Student: A tyrosine stands beside a phenylalanine on a helix of our target, a bacterial GIY-YIG domain-containing protein. The binder is a 72-residue minibinder.

The target sequence is MANRTYYVYLLSNKSGSVLYVGVTNDLQRRVLEHKSGYNPGSFTSRYKVHKLVWWEELPSPEEAIAREKQLKGGSRARKVQLIQAHNPQWLDLSQGWYD

The starting binder is MSEEYQQAYRDYLELTRGQYEESRDPENKAYLKERLKEADKLKTAEEVLDAIDEVQKRFEASQAEMERRAAQ

This is the structural model for those sequences.
């Protein structure tokens, strides 16, 4: 459908040392895929980068892709700033989604 | 050395070694080999964390390039 919601999100490993930027139209499914190792060759499966530490909702795929590129090309400090603004304890924001 | 530094440093070595073994891009393998040779020059947790981010960015770019070559 033309009016799907799009998400740009950040995952981290347990310590927060590794950050991953993704984009999706189904955040809950995509996060589950990262956590379950659905694609065992993927970066997030290999390095256990599956704690959801930040996300934002975008109204179009073009905006979401542009935002993803901006964050991927930017500094670690910028990604950390986004996380710290509303998730200063680096909690897994998906906790309880798959119980 | 701080616990934060030590944890980040272990993560850095694990990531960089793993990507070195996985990479099929000669330029990226050379880059990663050089990063491993110079790992002990990273003296602070901040330096290590920034290095992790840079290694990840280059690996993603390398994988995308290899996919483009395979599609031809």
């Amino acid at each position: 459908m033309a009016n799907r919601t799009y998400y740009v999100y950040l995952l981290s490993n347990k310590s927060g040392s590794v950050l991953y930027v993704g984009v999706t139209n189904d955040l809950q499914r995509r996060v589950l895929e990262h956590k379950s190792g659905y694609n065992p060759g993927s970066f997030t499966s290999r390095y256990k980068v599956h704690k959801l530490v930040w996300w934002e909702e975008l109204p179009s795929p073009e905006e979401a892709i542009a935002r993803e590129k901006q964050l991927k090309g930017g500094s670690r400090a910028r990604k950390v700033q986004l996380i710290q603004a509303h998730n200063p304890q680096w909690l897994d924001l998906s906790q309880g989604w798959y119980d | 050395m701080s616990e934060e530094y030590q944890q980040a440093y272990r993560d850095y070595l694990e990531l960089t070694r793993g990507q070195y073994e996985e990479s099929r891009d000669p330029e990226n393998k050379a880059y990663l080999k050089e990063r491993l040779k110079e790992a002990d020059k990273l003296k602070t947790a901040e330096e290590v964390l920034d290095a992790i981010d840079e290694v990840q960015k280059r690996f993603e770019a390398s994988q995308a390039e290899m996919e483009r070559r395979a599609a031809q």

How do they meet?

Tutor: That tyrosine is Y47. With F43 and R46, it faces the binder's first helix and the loop after it. The binder's third helix runs past the target's S17, V18, L19 and R76. Every structure here, and every verdict on binding, is computed rather than measured.

Student: Would L15Y in the binder be a predicted gain or loss?

Tutor: A loss. Leucine in the first helix rests against both F43 and Y47 of the target, while tyrosine keeps only Y47. A branched aliphatic side chain probably fits this pair better than a larger, flat ring.

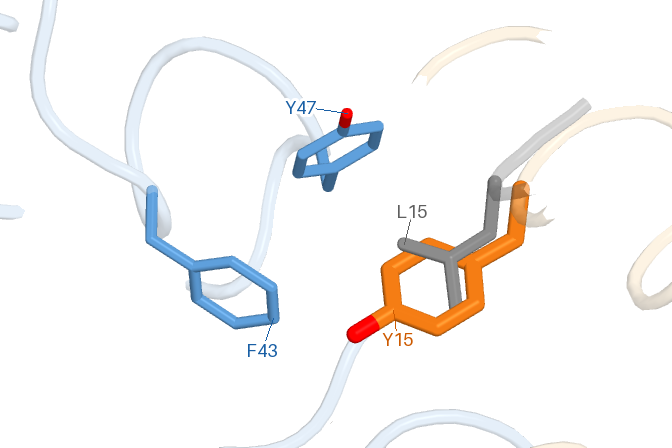
L15Y beside the target's F43 and Y47, with the old side chain gray, the new one orange and target residues blue. In every panel, a dashed line is a polar contact in that particular model; a bond that most other predictions lack is treated as absent in the text.

Student: Does A64E push the predicted affinity up or down?

Tutor: Neither, it seems. The alanine, in the third helix, makes no lasting contact, and glutamate only grazes the target's K72. The opposite charges may be too loosely paired to matter.

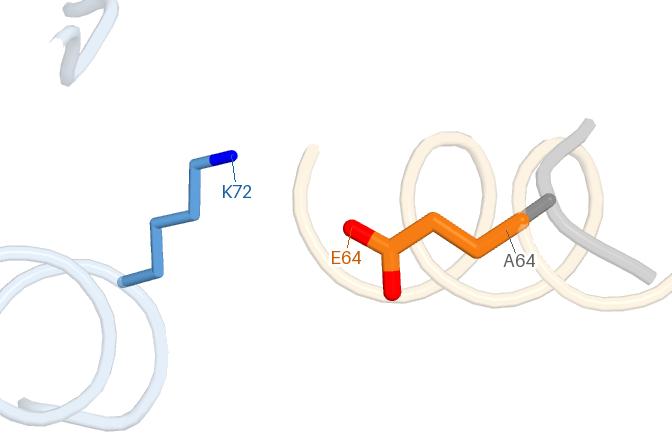
A64E with the target's K72.

Student: Suppose someone swaps in M1Q. Is that an expected upgrade?

Tutor: More of a wash. Neither methionine nor glutamine engages the target from this end of the chain.

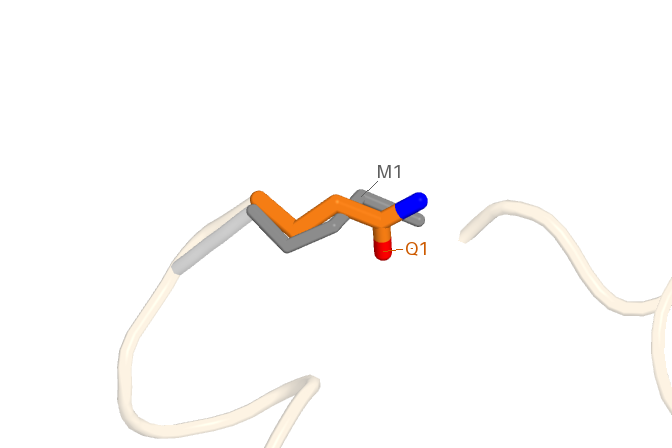
M1Q, with no target residue close enough to show.

Student: Is modelled binding preserved, improved or reduced after E21A?

Tutor: Preserved. This first-helix position stays clear of the target with or without its charge.

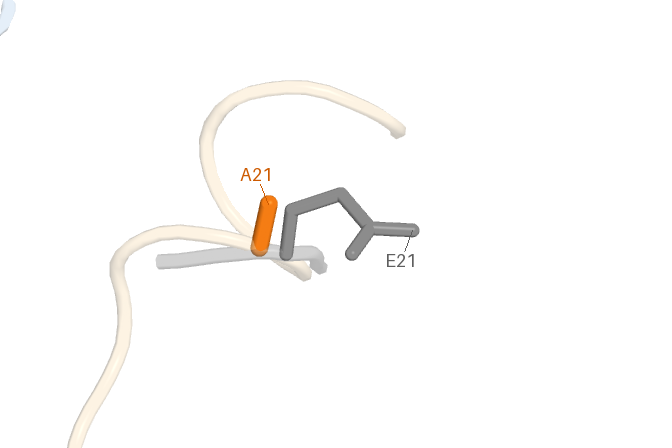
E21A, with no target residue in range.

Student: Would E22R, D53E and E60R together be a computed gain or loss?

Tutor: A large loss, with no reliable placement of the binder. In the parent sequence, the loop's E22 forms a salt bridge with the target's R46. On the third helix, D53 lies against the target's R76 and pairs with K79, while E60 pairs with K72. The new arginines would face positive charges, so repulsion is plausible, but no single change can be blamed.

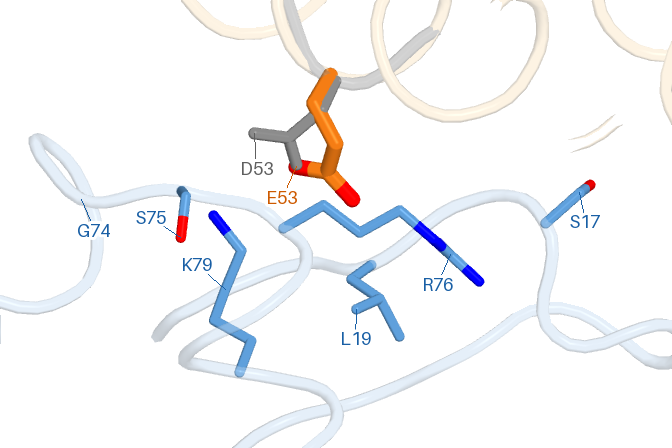
D53E overlaid on the parent's pose, near the target's S17, L19, G74, S75, R76 and K79.

Student: I'd welcome your opinion on which way Q19I moves the predicted affinity.

Tutor: Neither way, apparently. This first-helix residue has a backbone hydrogen bond with the target's Y47, and the bond survives with isoleucine, so it doesn't seem to need glutamine's side chain.

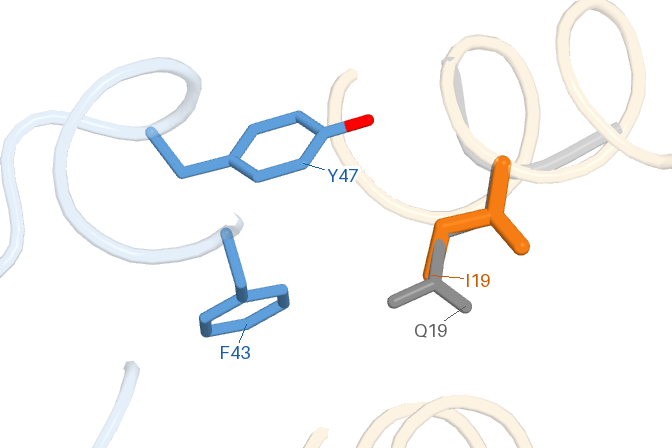
Q19I near the target's F43 and Y47.

Student: Would swapping in E22M be an upgrade in the model?

Tutor: No, about even. The salt bridge to the target's R46 goes, but methionine lies along S42, F43 and R46, and the binder's F59 reaches F43. Meanwhile, the binder's L15 loses touch with the target's Y47, Q19 loses its bond to Y47, and Q56 loses its bond to the target's L19 backbone. New packing seems to offset the losses.

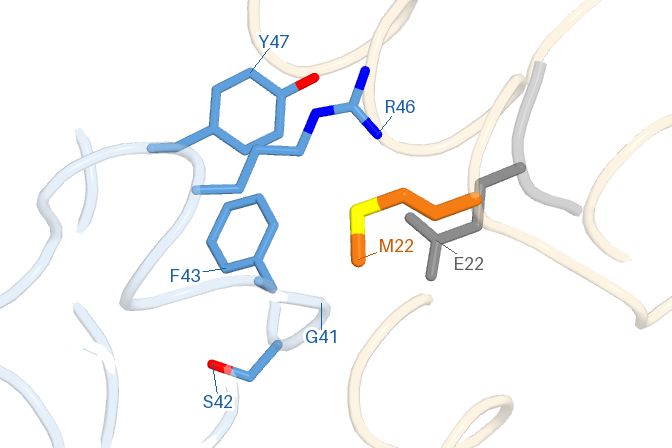
E22M among the target's G41, S42, F43, R46 and Y47.

Student: Is predicted binding preserved, improved or reduced by I52D?

Tutor: Sharply reduced, and the binder's position becomes uncertain. From the third helix, isoleucine covers the target's S17 and V18. Aspartate offers less nonpolar surface and would probably bury a charge that prefers water.

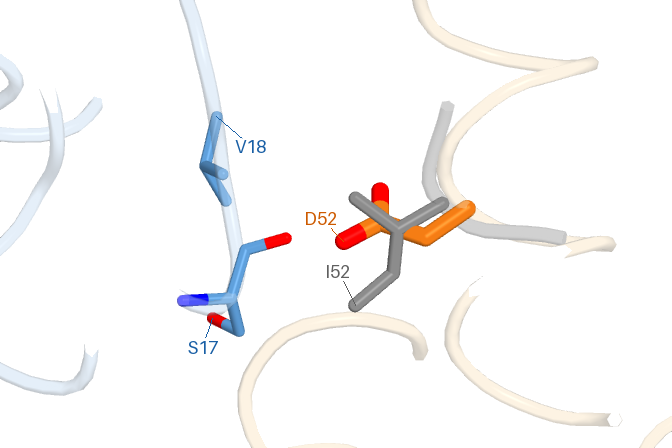
I52D superimposed on the parent's pose, by the target's S17 and V18.

Student: Do L15K, E22T and L49K add up to an expected gain or loss?

Tutor: A heavy loss, leaving no trustworthy complex. The mutant gives up the leucine against the target's F43 and Y47, the glutamate paired with R46, and a third-helix leucine against S17 and R76. Lysines seem ill suited to those packing roles, especially beside a positive arginine, though the effects can't be separated.

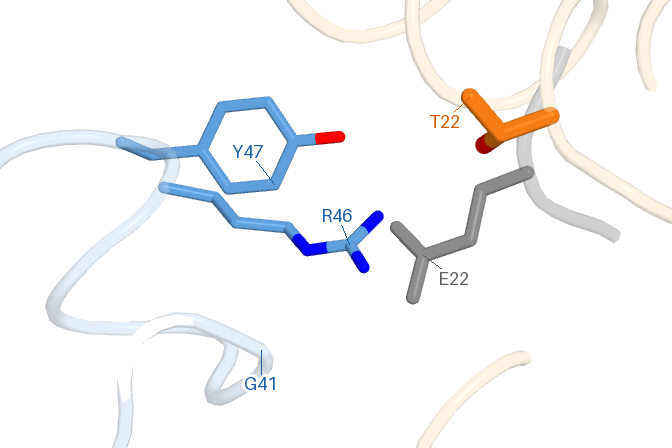
E22T overlaid on the parent's pose, with the target's G41, R46 and Y47.

Student: Do M1Q, E21A and Y31W together send the computed affinity up or down?

Tutor: Up, and this mutant becomes the parent sequence. None of these positions, including 31 in the second helix, holds a contact with the target before or after, so contacts don't explain it. M1Q and E21A are each neutral alone, but without Y31W by itself we can't tell whether the tryptophan or the combination is responsible.

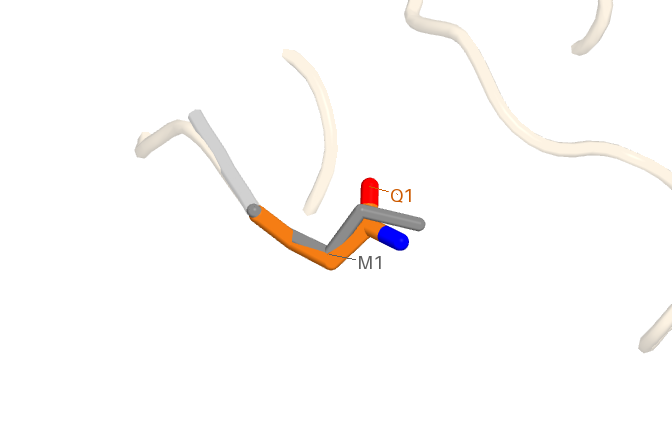
M1Q from the combined mutant, with no target residue near enough to draw.

Student: Suppose we put in Q7I, D50S and I52R. An upgrade, by prediction?

Tutor: No, a severe downgrade, with no dependable binding arrangement. The binder's Q7, in the first helix, only brushes the target's S15, and D50, in the third, only brushes R76. I52 has the firmer hold, on S17 and V18. A charge there is a reasonable suspect after I52D, but the other changes may contribute.

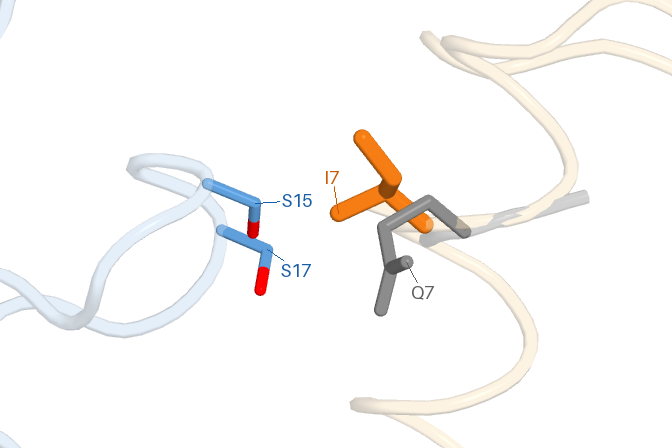
Q7I placed on the parent's pose, beside the target's S15 and S17.

Student: Does D11N preserve, improve or reduce modelled binding?

Tutor: It reduces it greatly, and no convincing complex emerges. This first-helix aspartate sits against the target's S17 and hydrogen-bonds to both S15 and S17. Asparagine is nearly the same size, but it is neutral and trades an accepting oxygen for a donating amide nitrogen. I infer that this serine loop wants a carboxylate.

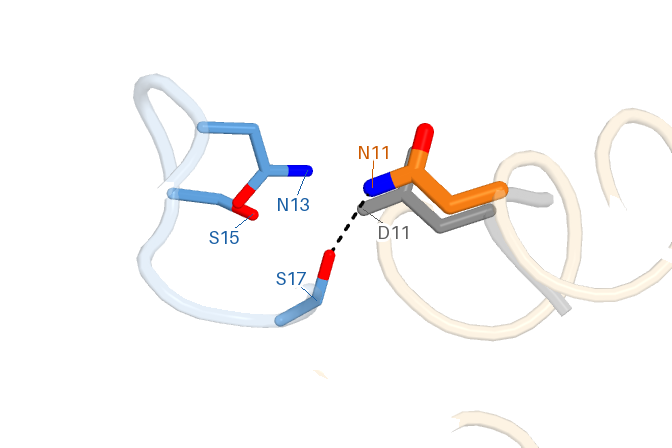
D11N with the target's N13, S15 and S17.

Student: Would E14V count as a predicted gain or loss?

Tutor: Neither one. Glutamate in the first helix skims the target's Y47, and valine settles more fully against it. The added nonpolar contact brings no evident benefit, so E14 stays.

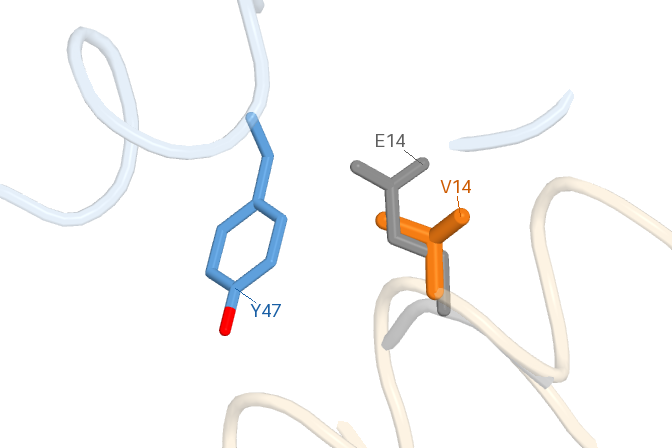
E14V next to the target's Y47.

Student: What's your view of Q6R: expected affinity up or down?

Tutor: Far down, with the binder no longer placed reliably. Yet Q6, early in the first helix, has no persistent contact with the target, so the contacts offer no explanation.

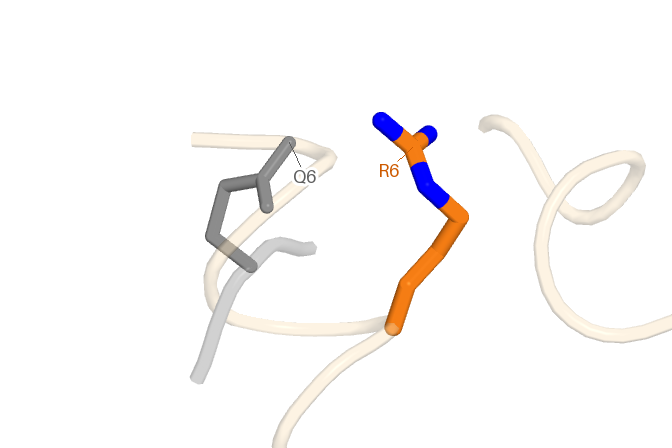
Q6R laid over the parent's pose, with no target residue within drawing distance.

Student: If someone swaps in L15Y, K57R and E60K, is that a computed upgrade?

Tutor: No, a major downgrade, and the arrangement is left uncertain. L15Y is already unfavorable alone. On the third helix, K57 donates a hydrogen bond to the target's G74 backbone, and E60 now only just reaches K72. Arginine is bulkier than K57, and a lysine at 60 could repel K72, but their shares are unknown.

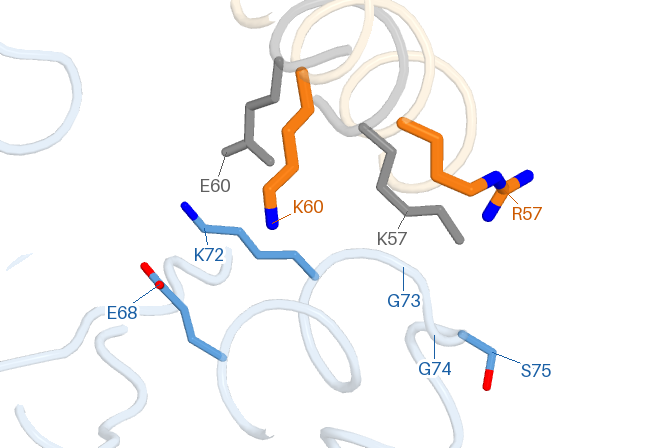
K57R and E60K overlaid on the parent's pose, near the target's E68, K72, G73, G74 and S75.

Student: Is predicted binding preserved, improved or reduced following G18V?

Tutor: Much reduced. The binder's glycine, in the first helix, makes only glancing contact with the target's Y47, while valine presses against it. More contact evidently isn't always better. Glycine may leave room for the ring that a branched side chain takes away.

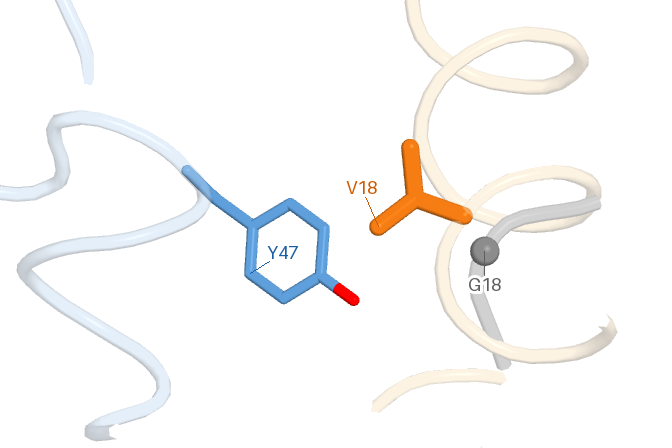
G18V beside the target's Y47.

Student: Would K57A be a gain or a loss in the model?

Tutor: A gain, and it is carried into the parent sequence. Alanine gives up lysine's hydrogen bond to the target's G74 backbone and makes no regular contact of its own. Elsewhere, the binder's Q19 gains a hydrogen bond to the target's Y47, and the binder's D53 switches its salt bridge from the target's K79 to R76. Removing a long, positive side chain near the target's basic residues may let the binder settle better.

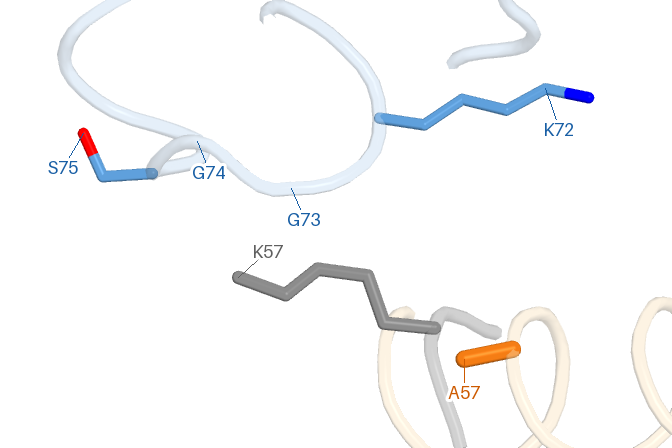
K57A near the target's K72, G73, G74 and S75.

Student: Does A45L move the predicted affinity up or down?

Tutor: Up, so it is kept too. Neither residue engages the target from this spot in the third helix, and the binder's Q7 even loses its contact with the target's S15. Leucine might steady the binder's own fold, but the contacts don't account for the gain.

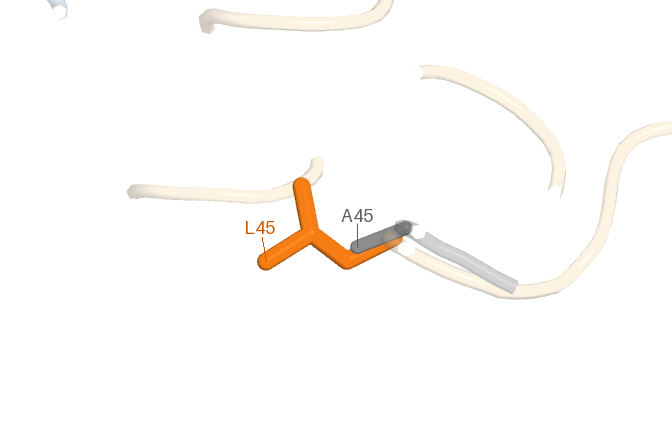
A45L, with no target residue close enough to appear.

Student: Which design comes out best overall?

Tutor: The one carrying M1Q, E21A, Y31W, A45L and K57A. It is predicted to bind far better than the starting design, with a confidently modelled interface, although none of the new side chains holds a contact with the target.

Its sequence is QSEEYQQAYRDYLELTRGQYAESRDPENKAWLKERLKEADKLKTLEEVLDAIDEVQARFEASQAEMERRAAQ

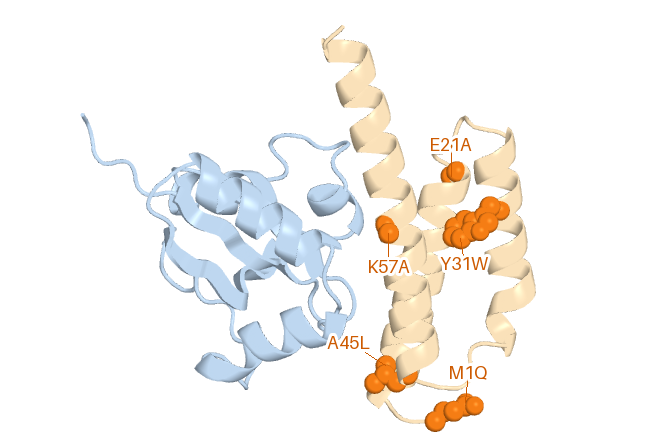
The whole final complex, with the target pale blue, the binder pale orange and the side chains that differ from the start as orange spheres.

Student: So what does this target want from a binder?

Tutor: The predictions favor aspartate at binder position 11, which in the final design hydrogen-bonds to the target's N13, S15 and S17. They favor leucine at 15 against F43 and Y47, glycine at 18 beside Y47, and nonpolar isoleucine at 52 over S17.

The binder's L49 and D53 meet the target's R76, Q56 bonds to the L19 backbone, and Q56 and F59 lie against F43, though none of these binder residues is varied alone. There is latitude at binder positions 14, 19 and 22, where suitable nonpolar side chains leave predicted binding about the same. Alanine is preferred to lysine at 57, and the changes kept away from the interface are worth retaining.

The predictions argue against asparagine at 11, tyrosine at 15, valine at 18, a charge at 52 and, for unclear reasons, arginine at 6. More tentatively, since the evidence comes mostly from combined changes, they disfavor new positive charges facing the target's R46, K72 and R76.